A phenylalanine on one strand of the target, a DUF1488 domain-containing protein from Burkholderiaceae, lies at the heart of a site that also takes in a second strand, a helix and nearby loops. The binder is a nanobody, and both chains are numbered sequentially. All structures and binding effects here are computed, not measured.

Target sequence: MTSKLSIHAAISADRASVSFVAFSREQAIQCNITRKALEQYFWAPVGASDERLLKALSDGYERISARVHRKFLAHPSTSIYLDVIDFSS

Starting nanobody: EVQLVESGGGVVQPGGSLRLSCAASGFTFSRYYMEWVRQAPGKGPEWVSSIVVSVDIPLYADSVKGRFTISRDNSKNTLYLQMNSLRPEDTALYYCARGKSGFGIISDLDYDYSSQGTLVTVSS

Here is the predicted structure of the unmutated complex.
């Protein structure tokens, strides 16, 4: 059985971020995570291909999901942005 | 017991339309995102569309965008897929699936229960 966890995501036109959708009970949340964050914290090599960025996102599901959830709880919003600062603890 | 029962499949000519329904029972329907999945003969499952628990915010695979419309009626515990401008490559077994509740990220084929499926055949 191959991996079941594949986040439905898209790479931005300038290739500097990856977008995906989170949900909280009654609300969809448009999310973006920077390429830099994926390269620095999620095992994507610098200059990673689109496929490797999407793999890094999916492999990082637990941490990325937790950070989105935490930011949403602090400031509920329809849009959440994640950058390197969000993972520098 | 969680139960998902779909209907509406059939044979249709290219360019035609079909509407699939999926009746849900045994769980609080409004708390789960729902998805449609299809499986063409000899191929693996392909995600078609998802709809978030609130406010009918749909997501679509590129292959169906602009032609298919997902919707839900939480008062009737029913999920729908309106399929327009059907093509032969849309021929597949279509089934509905229950996604996650609470908080999460929408992922392809991330479901715990699915219906048995209804066959859609698009041919002359």
């Amino acid at each position: 059985m191959t991996s079941k966890l594949s986040i439905h995501a898209a790479i931005s036109a300038d290739r500097a971020s990856v977008s995906f959708v989170a949900f909280s009970r009654e609300q969809a949340i448009q999310c973006n995570i920077t390429r830099k964050a994926l390269e620095q914290y999620f095992w994507a090599p610098v200059g990673a291909s689109d496929e490797r960025l999407l793999k890094a996102l999916s492999d990082g599901y637990e941490r990325i999901s937790a950070r989105v959830h935490r930011k949403f709880l602090a400031h509920p919003s329809t849009s959440i942005y994640l950058d390197v600062i969000d993972f520098s603890s | 017991e969680v139960q998902l029962v779909e209907s509406g499949g059939g044979v249709v000519q290219p360019g035609g339309s079909l509407r699939l329904s999926c009746a849900a029972s045994g769980f609080t329907f409004s708390r789960y995102y729902m998805e449609w999945v299809r499986q063409a003969p000899g191929k693996g499952p392909e995600w078609v569309s998802s709809i978030v628990v609130s406010v009918d915010i749909p997501l679509y695979a590129d292959s169906v965008k602009g032609r298919f419309t997902i919707s839900r009626d939480n008062s009737k515990n029913t999920l729908y897929l309106q399929m327009n401008s059907l093509r032969p490559e849309d021929t597949a077994l279509y089934y509905c699936a229950r996604g996650k509740s609470g908080f999460g990220i929408i992922s392809d084929l991330d479901y715990d229960y699915s219906s048995q499926g209804t066959l859609v055949t698009v041919s002359s």

That phenylalanine is the target's Phe23, and the binder's CDR3 loop runs alongside it, pairing backbone to backbone. Each step makes replacements in the binder and is compared with the reference, the best design up to that point.

## Step 1: S107R

The binder receives S107R in CDR3, and the predicted outcome is a large improvement in binding. Serine only grazes the target, whereas arginine lies against its Leu5, Ser6, Ile7 and Tyr61. The longer side chain probably helps by spanning loop and helix. This variant becomes the reference.

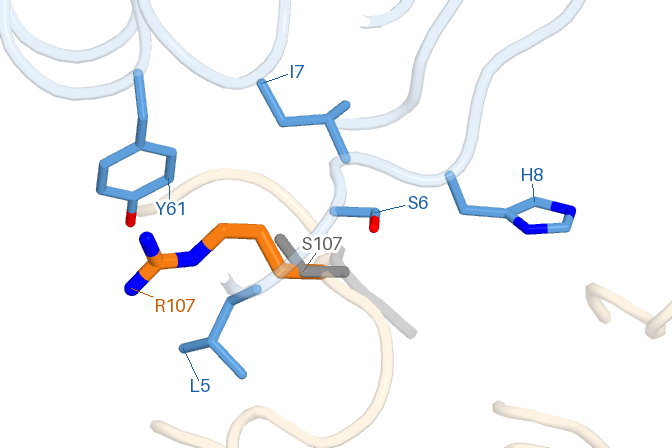
S107R, with the old side chain gray, the new one orange, and target Leu5, Ser6, Ile7, His8 and Tyr61 blue. In every panel, a dashed line is a polar contact in that particular model; some don't hold up in repeat predictions, and the text doesn't count them.

## Step 2: I105G

If I105G is applied, binding is expected to fall sharply. The binder's Ile105 nestles among target Ile7, Phe20, Ala22, Tyr61, Ile64 and Ser65. Glycine leaves nothing to fill this mostly hydrophobic pocket, which may be why no reliable complex emerges. Isoleucine stays.

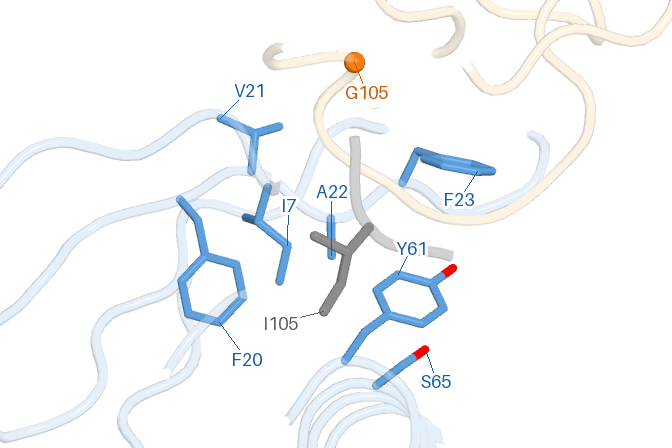
I105G laid onto the reference pose, among target Ile7, Phe20, Ala22 and Tyr61.

## Step 3: S54N, K100R, I106Y

Judged against the reference, S54N, K100R and I106Y confer greatly diminished predicted binding. The binder's Ser54 hydrogen-bonds to the backbone of target Glu26 and Gln27, Lys100 meets target Phe23, and Ile106 covers target Val21 and Phe23. Tyrosine might crowd that strand, but the variant's placement is uncertain and no single replacement can be blamed. None is kept.

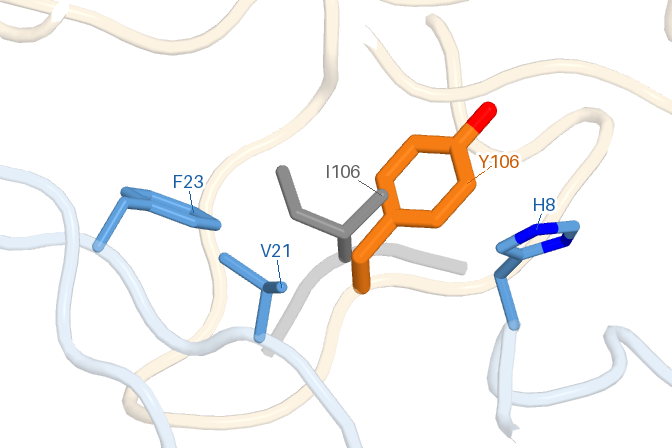
I106Y overlaid on the reference pose, near target His8, Val21 and Phe23.

## Step 4: S54N, F103Y

On this prediction, S54N with F103Y would make binding stronger. The binder's Tyr103 retains target Ser24 and His69 but trades Ile29, Val68 and Phe72 for Ser65 and Ala66. In CDR2, Asn54 gives up serine's hydrogen bonds. Elsewhere, the binder's Ile105 gains a backbone hydrogen bond to target Tyr61, Ile106 loses one to target His8, and Arg31 no longer sits near the like-charged target Arg25. The benefit may be indirect. Both replacements enter the reference.

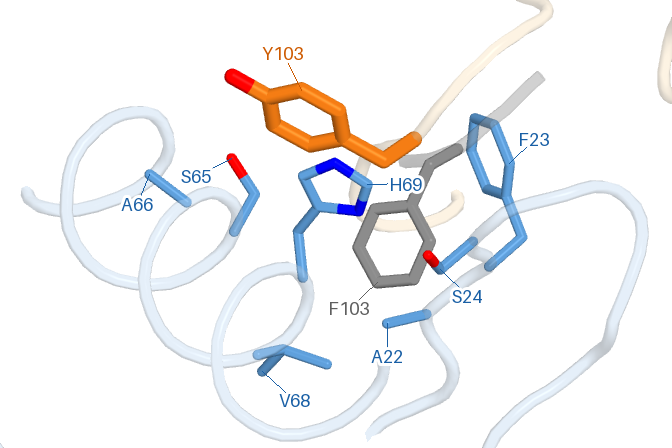
F103Y beside target Ser24, Ser65, Ala66 and His69.

## Step 5: Y103T, G104Y, I105S

Y103T, G104Y and I105S are made together, and the computed outcome is a steep decline. Threonine removes the ring that meets target His69, and serine puts a small polar group in isoleucine's pocket. Tyrosine adds bulk where the binder's Gly104 pairs with the backbone of target Phe23. Any of these could explain the lack of a dependable complex, and the reference stands.

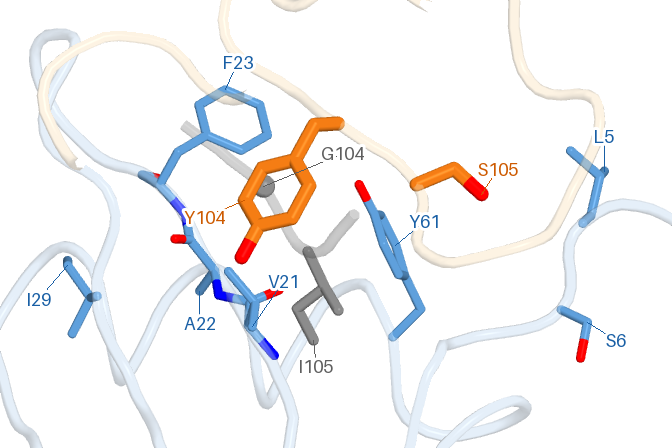
I105S and G104Y laid onto the reference pose, near target Val21, Ala22, Phe23 and Tyr61.

## Step 6: S101Y

With S101Y applied, predicted binding goes far down. The binder's Ser101 only brushes target Phe23, so lost contacts do not explain why the variant has no clear placement. A large ring might disturb the shape of CDR3. Serine is retained.

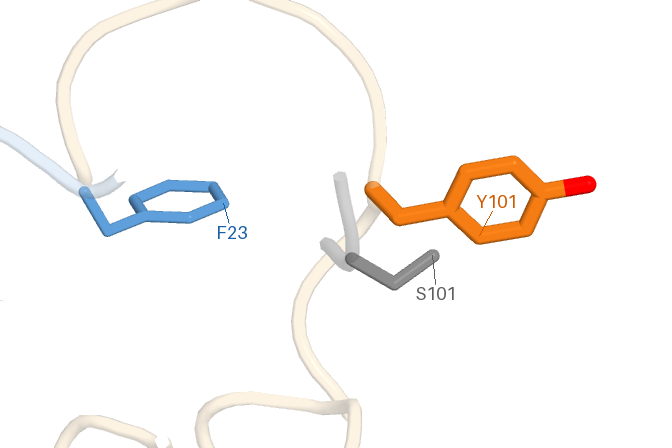
S101Y overlaid on the reference pose, next to target Phe23.

## Step 7: V52W, K100Y

Relative to the reference, V52W and K100Y confer much poorer modelled binding. The binder's Val52 rests on target Ala28, while Lys100 skims target Phe23 and Tyr61. Either aromatic replacement may be too broad for its space, though there is no trustworthy structure to check. Both are dropped.

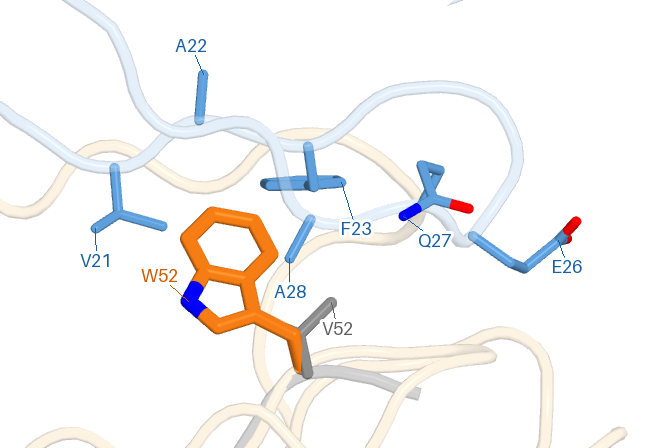
V52W laid onto the reference pose, near target Phe23, Gln27 and Ala28.

## Step 8: R31K, K100T

As computed, R31K and K100T would make binding much weaker. Arg31, in the binder's CDR1, lies against the acidic target Glu26, and lysine preserves its positive charge. Threonine at 100 replaces a residue in only light contact. These contacts do not account for the loss of a well-defined complex. The reference is unchanged.

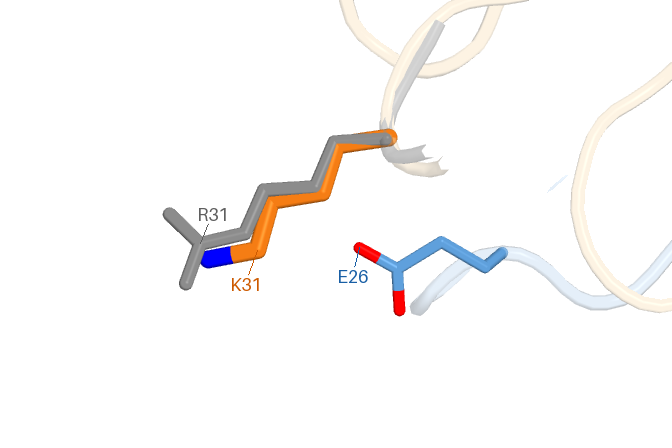
R31K overlaid on the reference pose, beside target Glu26.

## Step 9: V53Y, Y103Q

The replacements are V53Y and Y103Q, and the predicted result is a large decline. Tyrosine enlarges a side chain that touches target Glu26, while glutamine removes the ring between target Ser24 and the helix. Either crowding or lost aromatic packing could leave the binder without a convincing fit. Neither replacement is carried forward.

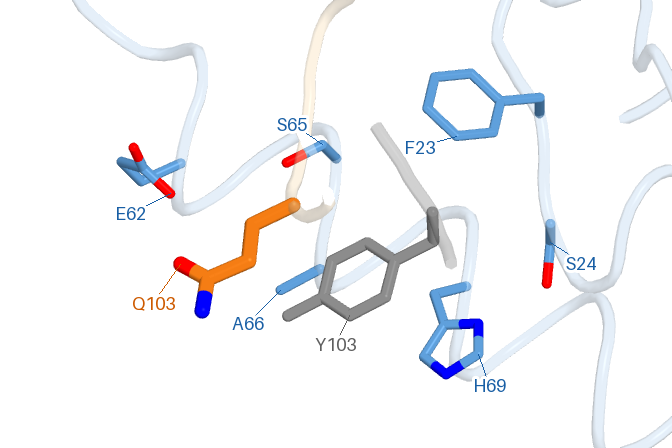
Y103Q laid onto the reference pose, near target Ser24, Ser65, Ala66 and His69.

## Step 10: V52N, Y103F, D108S

If V52N, Y103F and D108S are applied, binding is predicted to drop steeply. The binder's Asn52 meets target Phe23 instead of Ala28, Phe103 regains target Ile29, Val68 and Phe72, and Ser108 hydrogen-bonds to target Ser6 and His8. However, backbone hydrogen bonds from binder Gly102 to target Arg25 and from binder Ile105 to target Tyr61 disappear. Those losses, or a polar amide against a hydrophobic ring, may outweigh the gains. The reference holds.

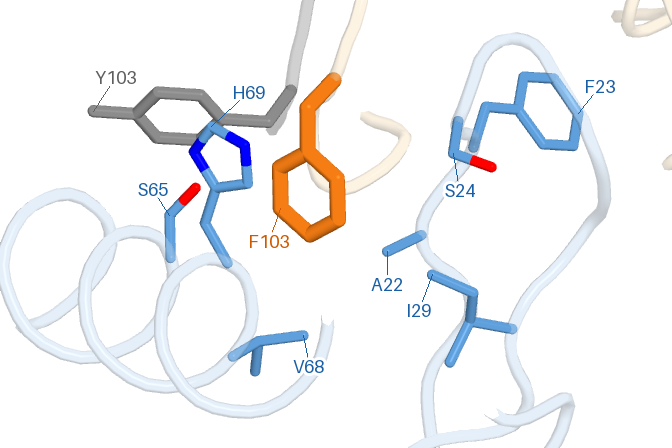
Y103F among target Phe23, Ser24, Ile29, Val68 and His69.

## Step 11: D108P

Against the reference, D108P alone confers greatly reduced predicted binding. The binder's Asp108 pairs with the backbone of target Ser6 and hydrogen-bonds to target His8. Proline lacks both a backbone NH and a polar side chain, and its rigidity may not suit this particular version of the binder. The complex cannot be modelled reliably, and the variant is set aside.

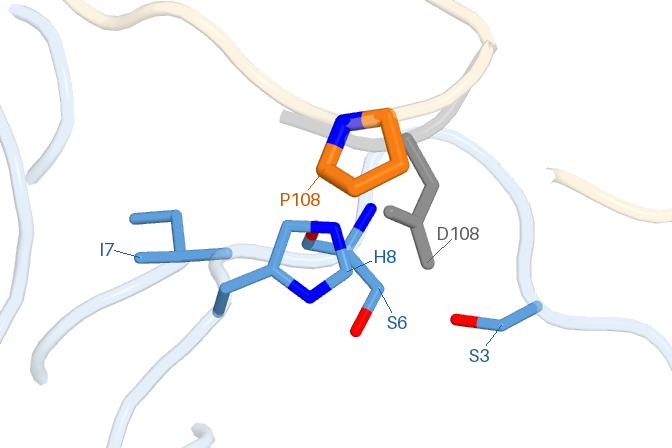
D108P overlaid on the reference pose, near target Ser3, Ser6, Ile7 and His8.

## Step 12: S101L, G104F, I106Y

By this prediction, S101L, G104F and I106Y would leave binding far weaker. All three add bulk near target Phe23, where the binder's Gly104 and Ile106 pair with the target strand. That close backbone approach plausibly leaves little spare room, and the variant finds no secure position. The reference stays.

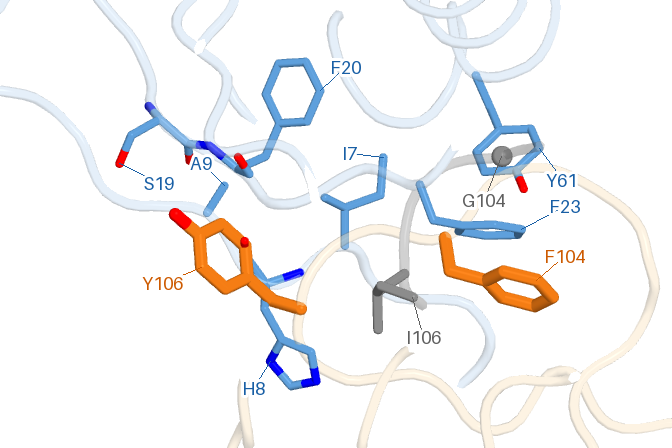
G104F and I106Y laid onto the reference pose, near target His8, Phe20, Phe23 and Tyr61.

## Step 13: V53G, Y103F, D108P

The binder takes V53G, Y103F and D108P, and the predicted outcome is an improvement. Its Gly53 keeps only faint contact with target Glu26, and Phe103 lies against target Phe23, Ser24, Val68 and His69. Pro108 still touches target His8, without aspartate's hydrogen bonds. Since D108P alone fares badly, its effect evidently depends on the accompanying replacements, in a way the contacts do not explain. All three join the reference.

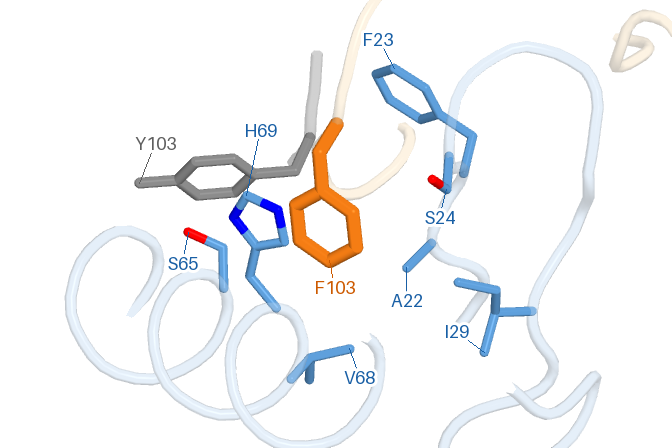
Y103F beside target Phe23, Ser24, Val68 and His69.

## Step 14: I106M

When I106M is applied, computed binding goes down sharply. Like isoleucine, methionine pairs with the backbone of target Val21 and covers Val21 and Phe23, so the contacts offer no explanation. Isoleucine's stiffer, beta-branched side chain may better support an extended backbone. Isoleucine is kept.

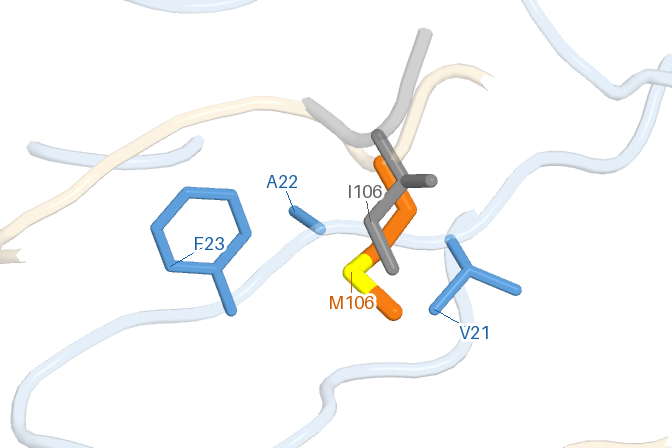
I106M against target Val21, Ala22 and Phe23.

## Step 15: G104Y, R107Y

Compared with the reference, G104Y and R107Y confer far lower predicted binding. The binder's Arg107 reaches from target Leu5 to Tyr61 and hydrogen-bonds to the backbone of target Thr2, which a rigid ring may not reproduce. Tyrosine at 104 could also obstruct pairing with target Phe23. The bound arrangement is uncertain, and both replacements are discarded.

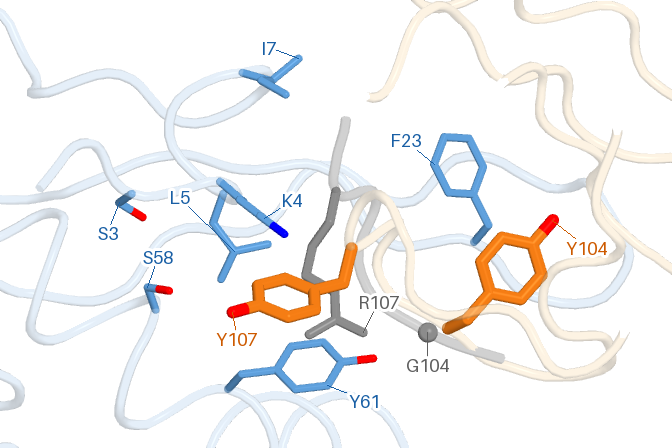
R107Y and G104Y near target Leu5, Ile7, Phe23 and Tyr61.

## Step 16: F103P

As modelled, F103P would make binding much weaker. Proline removes the aromatic ring linking target Phe23 and Ser24 to Val68 and His69, and it restricts the CDR3 backbone. Either effect could explain the absence of a credible complex. Phenylalanine remains.

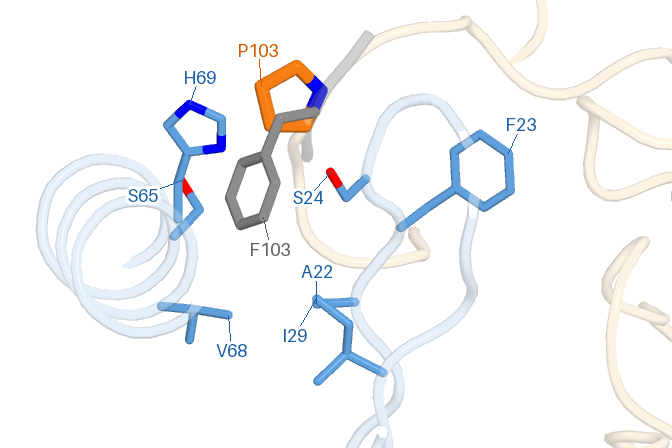
F103P overlaid with target Phe23, Ser24, Val68 and His69 in view.

## Step 17: I57L, L59V

I57L and L59V are introduced, and the predicted outcome is improved binding. Both sit toward the end of the binder's CDR2 region. Leu57 keeps target Val21, Ala28 and Gln30 and adds Ile29, while the shorter Val59 still meets target His8 and Val21. The binder's Ile106 also recovers its backbone hydrogen bond with target His8, suggesting that the pair lets CDR3 settle more closely. Both are carried forward.

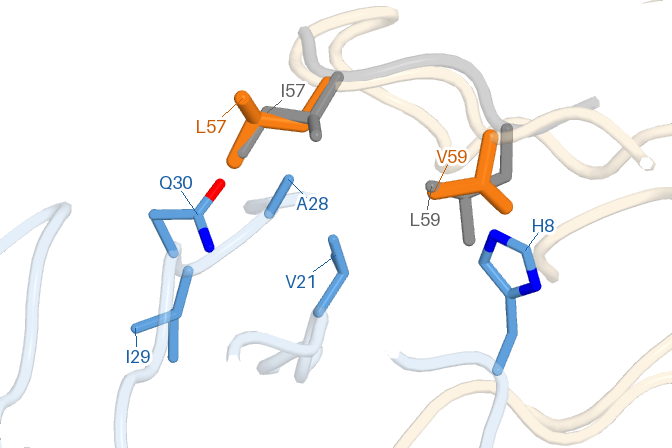
I57L and L59V with target His8, Val21, Ala28, Ile29 and Gln30.

## The resulting design and the target's preferences

The best design overall is that of step 17, predicted to bind far better than the start. It carries V53G, S54N, I57L, L59V, S107R and D108P.

Final sequence: EVQLVESGGGVVQPGGSLRLSCAASGFTFSRYYMEWVRQAPGKGPEWVSSIVGNVDLPVYADSVKGRFTISRDNSKNTLYLQMNSLRPEDTALYYCARGKSGFGIIRPLDYDYSSQGTLVTVSS

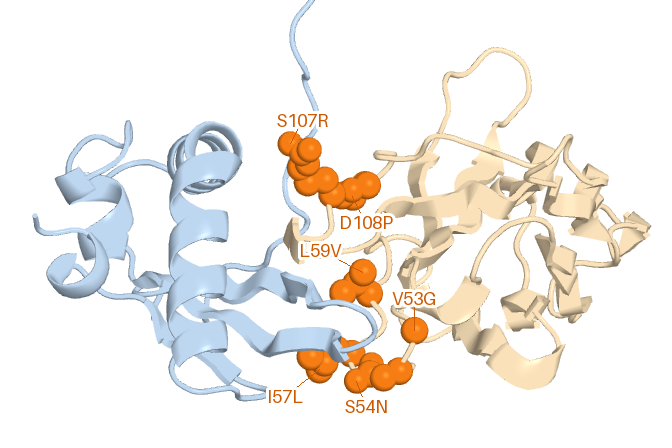
The whole final complex, with the target pale blue, the binder pale orange and side chains that differ from the start as orange spheres.

The predictions favor a CDR3 whose Gly102, Gly104 and Ile106 pair with the target backbone at Arg25, Phe23, Val21 and His8. Along it, they favor an aromatic ring at 103 against the helix, isoleucine at 105 in the hydrophobic pocket, isoleucine at 106 over the strand, and a long arginine at 107 reaching target Leu5 and Tyr61. Modest aliphatic side chains at binder positions 52, 57 and 59 suit the surface around target Val21 and Ala28.

They disfavor stripping the side chain from 105, proline at 103, methionine at 106 and tyrosine at 101. Aromatic residues at 52, 53, 100, 104 and 106 also fare poorly, though they are tried only in combinations. Proline at 108 is favored only alongside other replacements, so it is best judged in the context of the whole binder.